Client: What surface of the target does this minibinder cover?

Consultant: It covers a largely hydrophobic patch of helices, strands and loops, with some polar side chains among them, on a SpoIIAA-like protein from Pontibacter. All the structures and binding effects we discuss are computed, not measured.

Client: The target sequence is: MELFKSDTCTVDYVEDRLMVQYNRTMQAEEFREGLLEAFRFAMKHHVKQWLFDLRNIGKLSEEEETWLQVQLFPQIMMHLGTGNHVALVVDENCYHDMIKESGLLGLKSYNSFIIINTFCDIQDAINWLDHRQSECA

The 83-residue starting binder is: SSPFYLFKQILKLLEALFGSDDEKANREATREFLRRFGKSRGVTEKEIEKVVDKVIDIKKNEGSLEVAQVKIFTAIIQLLKLR

Predicted starting complex, target first:
């Protein structure tokens, strides 16, 4: 089910997860609008799984990073409860840079409210989320 | 340079803070985190210690785990991104 679409951002709801895809760096309005639609839907429908396809996002501006950290992330933590799983799919250069900086343990963050894992292959991310859904049943 | 990098690192700090009752260790972990991520922003040791005290106070006094983590996250972001 398509929740949002612009030239550079798509948000879909598929198999009990939100799928957010960015194709290149965009103006701030498109970035925020897609994420806000996804967040509102997740609150209303109690969605616990997210996939962010960031392979083609480019570099975010400092303003959009600040907005994410100041406005969106606290709302996610406050309103979505525990057991949220987020798969980040990044390009291979970003993936290897993360490993170089923080080791393999830097790919995953484990917290009772939000578990984040990072991949450079979208099918690996989908498989990881599928395994989590199975266990939560 | 992932847009989620700082967020992931703060989540790791929160995991450590709420996984231990050792206040001295929790203060030091918070202090070292703020030094690491505040260096490029000119964050002073005085500002760091104020936020360390606030983080520990929130952990002690906030009964809801969800609210405590949001308040700690917000205190950290205010220092690191909104100076």
């Amino acid at each position: 089910m398509e929740l949002f679409k612009s030239d550079t951002c798509t948000v879909d709801y598929v198999e009990d997860r939100l799928m957010v895809q960015y194709n290149r760096t965009m103006q701030a309005e498109e970035f925020r609008e897609g994420l806000l639609e996804a967040f509102r839907f997740a609150m209303k429908h109690h969605v616990k799984q997210w996939l962010f396809d960031l392979r083609n996002i480019g570099k975010l501006s400092e303003e959009e990073e600040t907005w994410l950290q100041v406005q969106l992330f606290p709302q996610i933590m406050m309103h979505l409860g525990t057991g949220n799983h987020v798969a980040l799919v990044v390009d291979e250069n970003c993936y290897h840079d993360m490993i170089k900086e923080s080791g393999l343990l830097g790919l995953k963050s484990y917290n009772s409210f939000i578990i984040i894992n990072t991949f450079c292959d979208i099918q690996d991310a989908i498989n990881w989320l599928d395994h989590r859904q199975s266990e939560c049943a | 340079s992932s847009p989620f990098y700082l967020f992931k690192q703060i989540l790791k700090l929160l995991e450590a803070l709420f996984g231990s009752d050792d206040e001295k260790a929790n203060r030091e972990a918070t202090r070292e985190f703020l030094r690491r991520f505040g260096k490029s922003r000119g964050v002073t040791e005085k500002e760091i210690e104020k936020v360390v005290d606030k983080v520990i106070d929130i952990k002690k006094n906030e009964g809801s785990l969800e609210v405590a983590q949001v308040k700690i996250f917000t205190a950290i972001i205010q220092l690191l991104k909104l100076r």

For the first step, tag the mutation S to I at position 2 of the binder as better, worse or a tie.

Consultant: A predicted tie. Serine in this loop already touches target M98, and isoleucine also reaches target C94. Small gains and losses elsewhere accompany the change, and the starting design remains the incumbent.

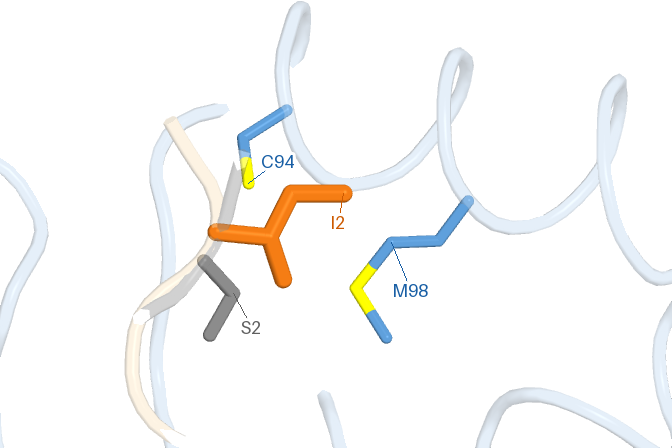
S to I at position 2, with the old side chain gray, the new one orange and target C94 and M98 blue. Each close-up shows one of several predicted models, with close polar atoms joined by dashes; the text goes by what most predictions agree on, which may be fewer bonds.

Client: Tell me what L to E at position 14, with E to W at position 66, does to affinity.

Consultant: It leaves predicted affinity about unchanged, so neither is kept. In helix 1, binder L14 only grazes target M77 and N111, and glutamate finds no lasting partner. In helix 4, tryptophan rests against target F113, as the glutamate it replaces does.

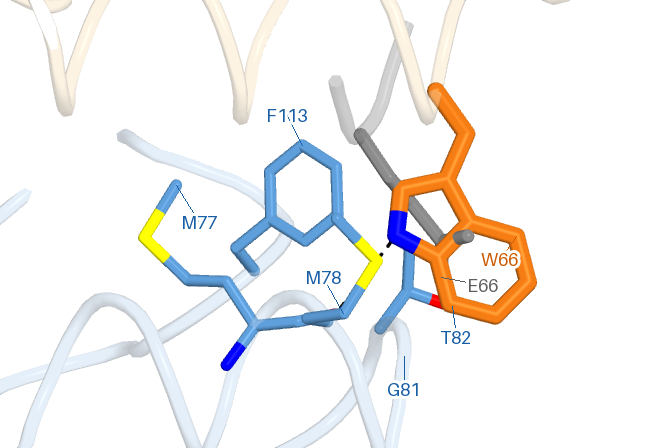
E to W at position 66, with target M77, M78 and F113.

Client: Evaluate this set against the incumbent: F to D at position 4, Y to F at 5, F to I at 7 and L to Y at 11.

Consultant: It probably underperforms, and is dropped. In the incumbent's helix 1, F4 lies against target L54, F73 and L88, and F7 against target F73, I114 and I116. Binder L11 meets target N111, while Y5 brushes target S102. The variant cannot be placed reliably, so its contacts are unknown. Putting a charged aspartate among hydrophobic residues is a plausible cost, but no mutation is isolated.

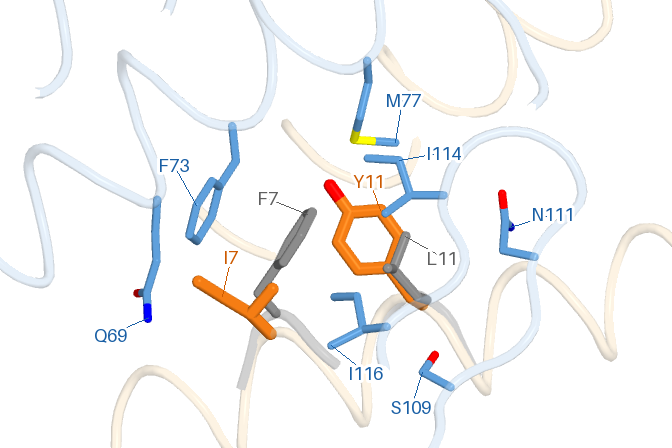
L to Y at position 11 and F to I at 7, laid onto the earlier pose, with target F73, N111, I114 and I116.

Client: If we introduce P to Q at position 3 and Y to F at 5, should we expect improvement?

Consultant: Yes, improvement is expected, and this becomes the incumbent. The loop proline only skims target E65, whereas glutamine lies against target K59, L60 and M98 and hydrogen bonds to the L60 backbone. Binder F5 touches target E65 and Q69 lightly, in place of S102. Binder F4 gains contacts with target L60 and E65, though R41 loses its salt bridge to target E62. Either mutation could be responsible.

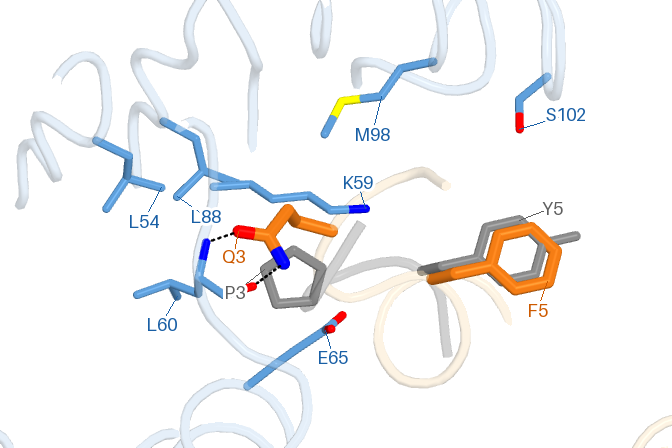
P to Q at position 3 and Y to F at 5, the old binder laid onto the new pose, with target K59, L60, E65 and M98.

Client: Is Q to A at position 3, with E to Y at 66, better, worse or a tie?

Consultant: Worse, by prediction, so the incumbent stays. Alanine trades glutamine's contacts for target E65 and Q69, and binder F4 loses its recent gains. Tyrosine leaves target F113 for M77, M78 and G81, hydrogen bonding to the backbone there. Those added bonds apparently do not compensate, though the blame cannot be divided.

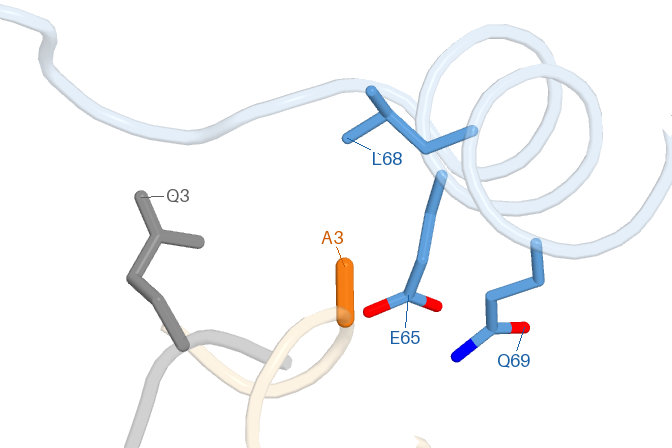
Q to A at position 3, the old binder laid onto the new pose, with target E65, L68 and Q69.

Client: What does S to N at position 2 do to affinity?

Consultant: It leaves computed affinity about the same, and serine stays. Both residues hydrogen bond to the backbone of target G106. Asparagine exchanges a bond to target E101 for one to S102 and touches target M98, but binder Q3 lets go of that methionine, suggesting an even trade.

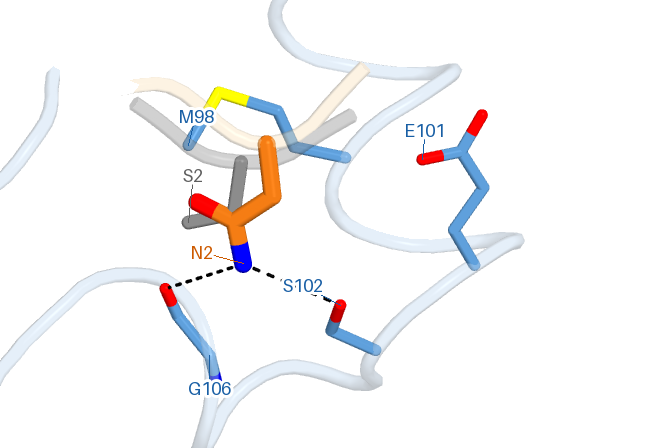
S to N at position 2, with target M98, E101, S102 and G106.

Client: How does K to F at position 81 compare with the incumbent?

Consultant: It probably matches it, and is not kept. This helix 4 lysine forms a salt bridge with target E62 and a hydrogen bond to target T66. Phenylalanine instead leans on target T66 and V70, so hydrophobic contact seems to replace polar contacts of similar worth.

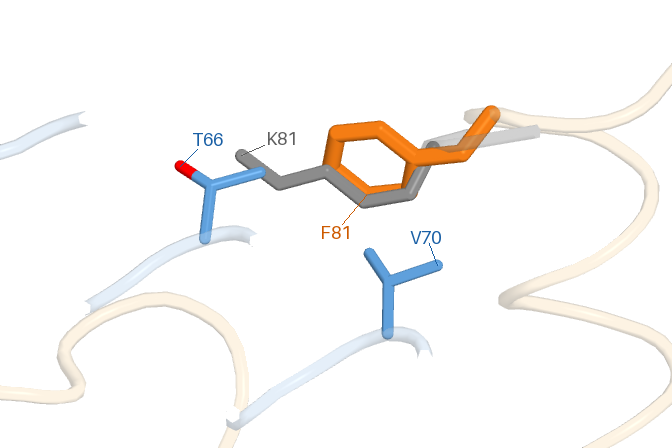
K to F at position 81, the old binder laid onto the new pose, with target T66 and V70.

Client: Should we expect improvement from Q to A at position 3 with K to I at 8?

Consultant: Yes, a gain is predicted, and both carry forward. The binder shifts, with A3 against target E65, L68 and Q69. Isoleucine, in helix 1, keeps lysine's contact with target I116 but not those with G106 and S109. Binder F4 now reaches target L54, and F5 reaches target M98 and E101. Since the same alanine appears in a losing pair, its partner mutation seems to matter. Removing a charge beside a hydrophobic strand residue may help.

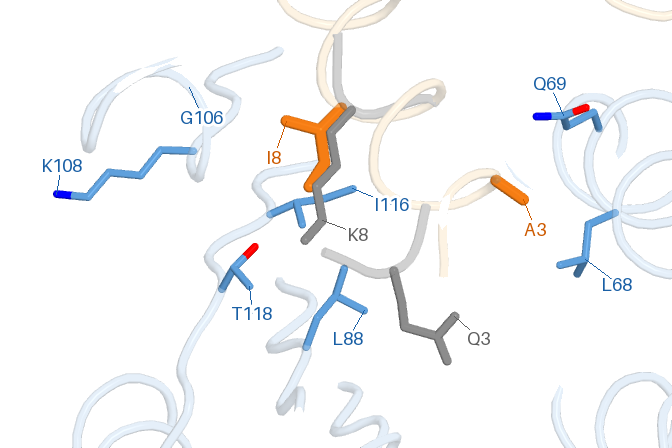
Q to A at position 3 and K to I at 8, the old binder laid onto the new pose, with target L68, Q69, G106 and I116.

Client: Tag this step as better, worse or a tie: S to R at position 2 and V to Y at 70.

Consultant: A computed tie, so neither is retained. Arginine swaps a hydrogen bond to target E65 for a salt bridge with target E101. Tyrosine in helix 4 covers target P74 and M78, where valine covers M77 and M78. Binder A3 loses its packing, which may offset gains elsewhere.

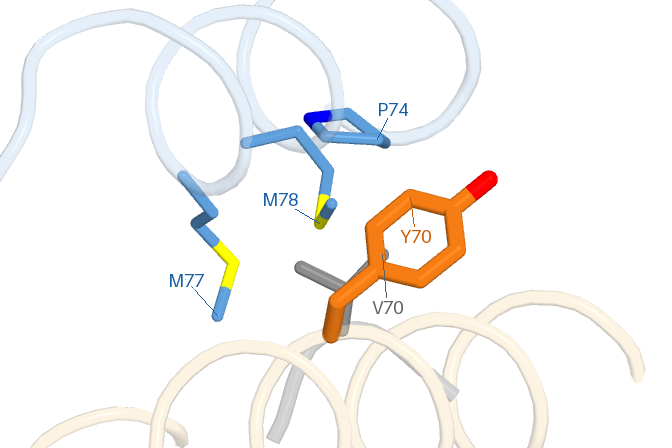
V to Y at position 70, with target P74, M77 and M78.

Client: Tell me what L to Q at position 65 does to affinity.

Consultant: Modelled affinity hardly moves, and leucine stays. Either side chain in this helix 4 position only grazes target S112, so its polarity probably matters little to the interface.

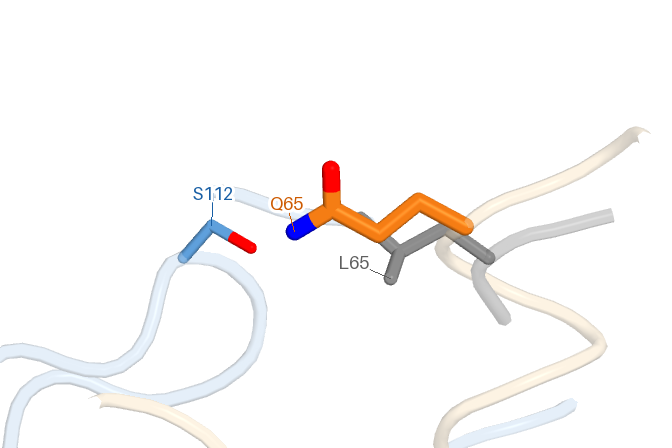
L to Q at position 65, with target S112.

Client: Evaluate Q to I at position 9 against the incumbent.

Consultant: It probably outperforms the incumbent, and replaces it. This helix 1 glutamine hydrogen bonds to the backbone of target G106, whereas isoleucine rests on target L105. Binder F5 and I8 both gain contact with target L107, and the A3 backbone bonds to target E65. Here a single mutation earns the credit, and I infer that this leucine-bearing stretch suits a hydrophobic neighbor.

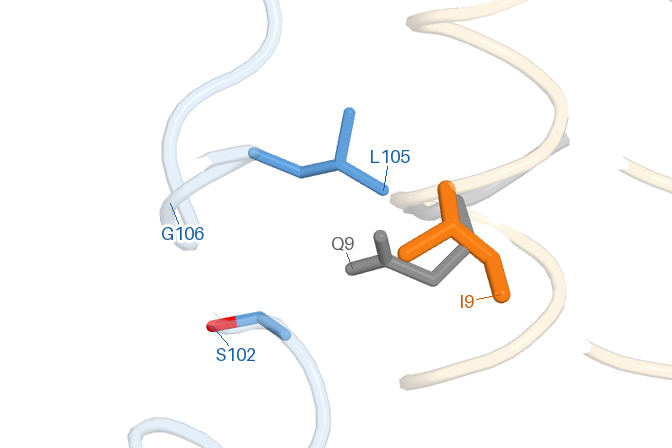
Q to I at position 9, with target S102, L105 and G106.

Client: If we introduce S to L at position 2, A to V at 3, R to Y at 36 and V to L at 70, should the binder improve?

Consultant: No, expect a large decline, so the incumbent holds. Binder L2 loses serine's bond to target E65. V3 sits on target L60 and L68, giving up E65 and Q69. In helix 2, arginine bonds to the backbone of target E101 and S102, while tyrosine merely touches E101. Binder L70 exchanges target M77 and M78 for P74. Any of these could contribute.

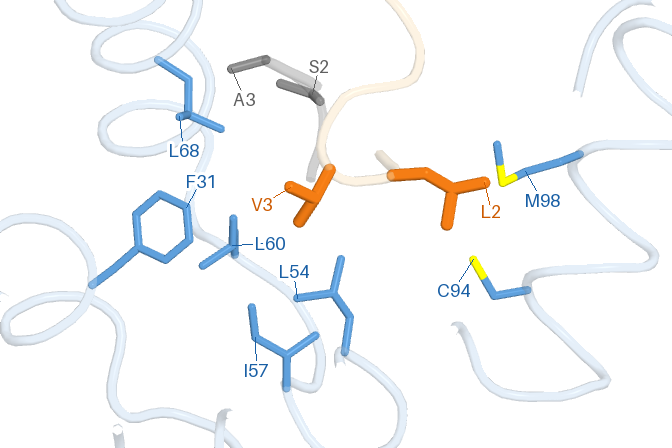
A to V at position 3 and S to L at 2, the old binder laid onto the new pose, with target L60, L68, C94 and M98.

Client: Better, worse or a tie for R to T at position 36 with E to M at 66?

Consultant: Far worse in the prediction, and both are dropped. Threonine loses arginine's backbone bonds and makes no stable contact. Methionine settles against target M77, M78 and F113, where glutamate hardly engages. That makes the lost arginine the likelier cause, though this pair cannot prove it.

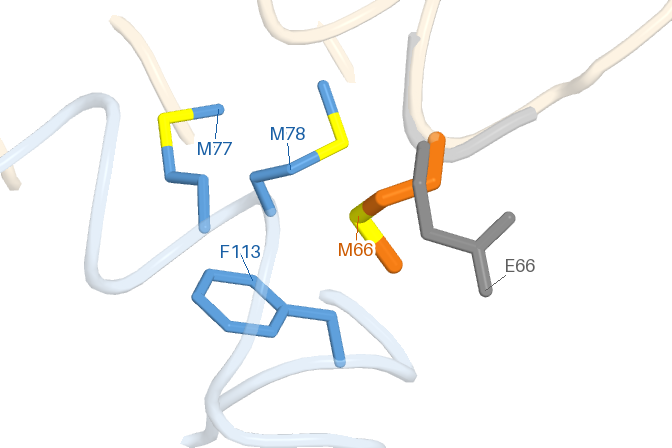
E to M at position 66, with target M77, M78 and F113.

Client: What does F to Y at position 5 do to affinity?

Consultant: It lowers predicted affinity, so phenylalanine stays. Both rings contact target M98, E101 and S102, but tyrosine loses target L107, as does binder I8. The only chemical difference is a hydroxyl, which may be awkward to accommodate on this partly hydrophobic surface.

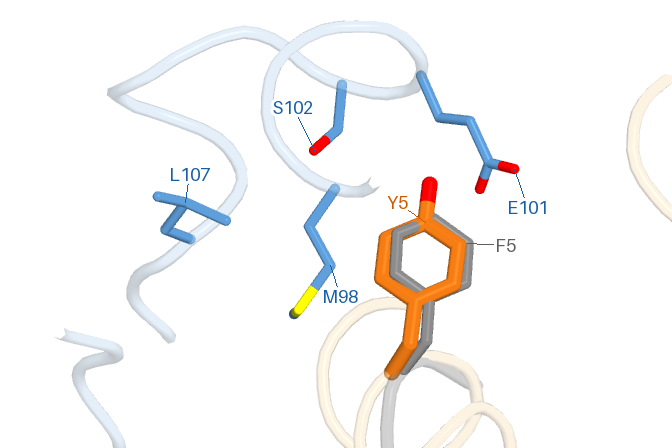
F to Y at position 5, with target M98, E101, S102 and L107.

Client: Evaluate A to G at position 3 together with F to V at 4.

Consultant: It probably underperforms the incumbent by a wide margin, and is discarded. Glycine retains the backbone bond to target E65 but loses alanine's packing. Valine scarcely reaches target F73 and L88 and misses L54. An underfilled hydrophobic pocket and a more flexible loop are both reasonable explanations.

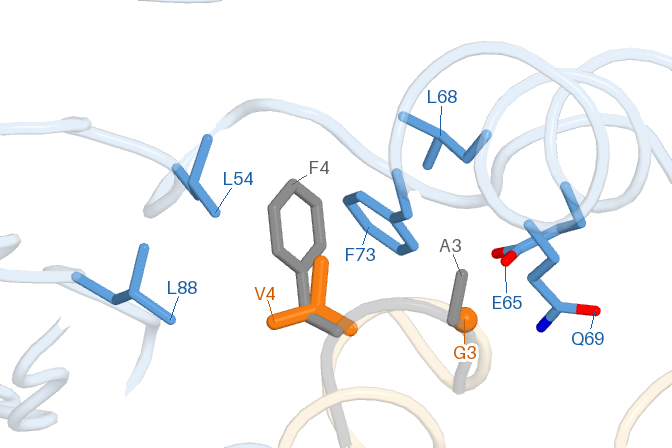
A to G at position 3 and F to V at 4, with target L54, E65, F73 and L88.

Client: Should we expect R to K at position 36 to improve the binder?

Consultant: No, expect a decline, so arginine remains. Lysine keeps the charge but only brushes target E101, losing the backbone bonds to E101 and S102. Binder F5 and I8 also lose target L107. Charge alone seems insufficient: arginine's broad guanidinium group can donate hydrogen bonds to neighboring carbonyls at once.

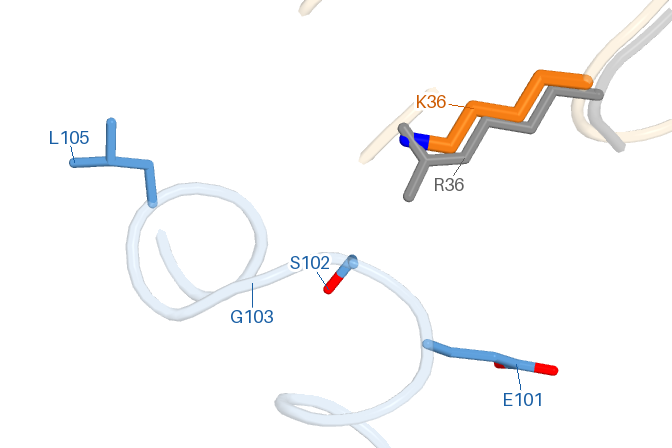
R to K at position 36, with target E101, S102, G103 and L105.

Client: Tag this step as better, worse or a tie: A to P at position 3, K to N at 12, I to T at 77 and K to F at 81.

Consultant: Better, as predicted, and all four carry forward. Proline moves from alanine's partners to target L54, I57 and L60, with a backbone bond to target Q69. Asparagine in helix 1 packs less than lysine but keeps its bonds to the backbone of target L105 and K108, adding Y110. Threonine in helix 4 keeps isoleucine's contact with target Q69 and bonds to its backbone. Binder F81 gives up the salt bridge to target E62 and spreads over E65, T66, Q69 and V70. That mutation ties when tried alone on an earlier incumbent, and none here can take individual credit.

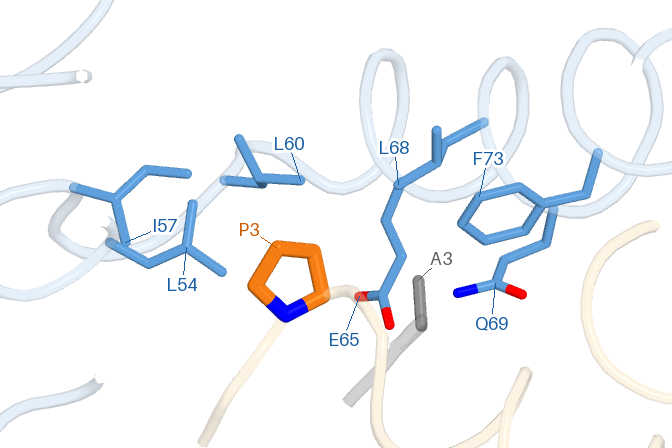
A to P at position 3, with target L54, I57, L60 and Q69.

Client: Which design ranks best overall?

Consultant: This last incumbent, which is predicted to be far better than the start and has a confidently modelled interface. It differs from the start by F5, I8, I9, N12, T77 and F81, with position 3 back at proline.

Its sequence is: SSPFFLFIIILNLLEALFGSDDEKANREATREFLRRFGKSRGVTEKEIEKVVDKVIDIKKNEGSLEVAQVKIFTAITQLLFLR

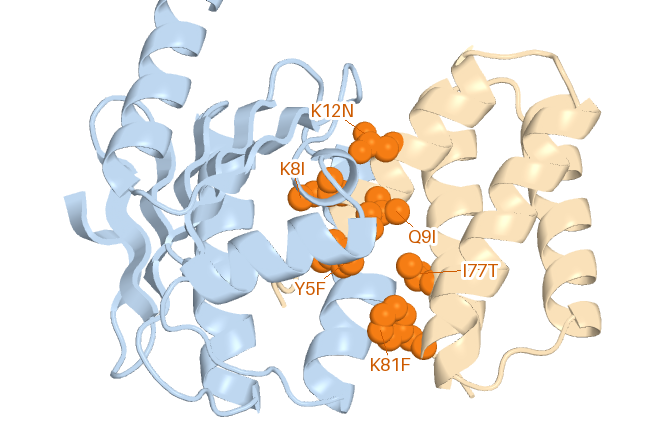
The final complex, target pale blue and binder pale orange, with side chains that differ from the start as orange spheres.

Client: So what does this target want from a binder?

Consultant: The predictions favor a hydrophobic face on helix 1. Binder F4 sits among target F52, L54, F73 and L88, and F7 covers target F73, M77, I114 and I116, although neither is varied alone. Single mutations support phenylalanine over tyrosine at position 5 and isoleucine over glutamine at 9. Isoleucine at 8 has support as part of a pair.

They also favor hydrogen bonds to the target backbone, most clearly from binder R36. Binder N12 and T77 add more, but are supported only jointly with P3 and F81. On helix 4, binder V70 and F73 supply hydrophobic cover around target P74 and M77.

The predictions argue against replacing binder R36, even with lysine, and against combinations that put a small or charged residue at position 4. The substitutions at binder positions 2, 14, 65, 66 and 70 bring no predicted gain in the variants tried, even where they add contacts.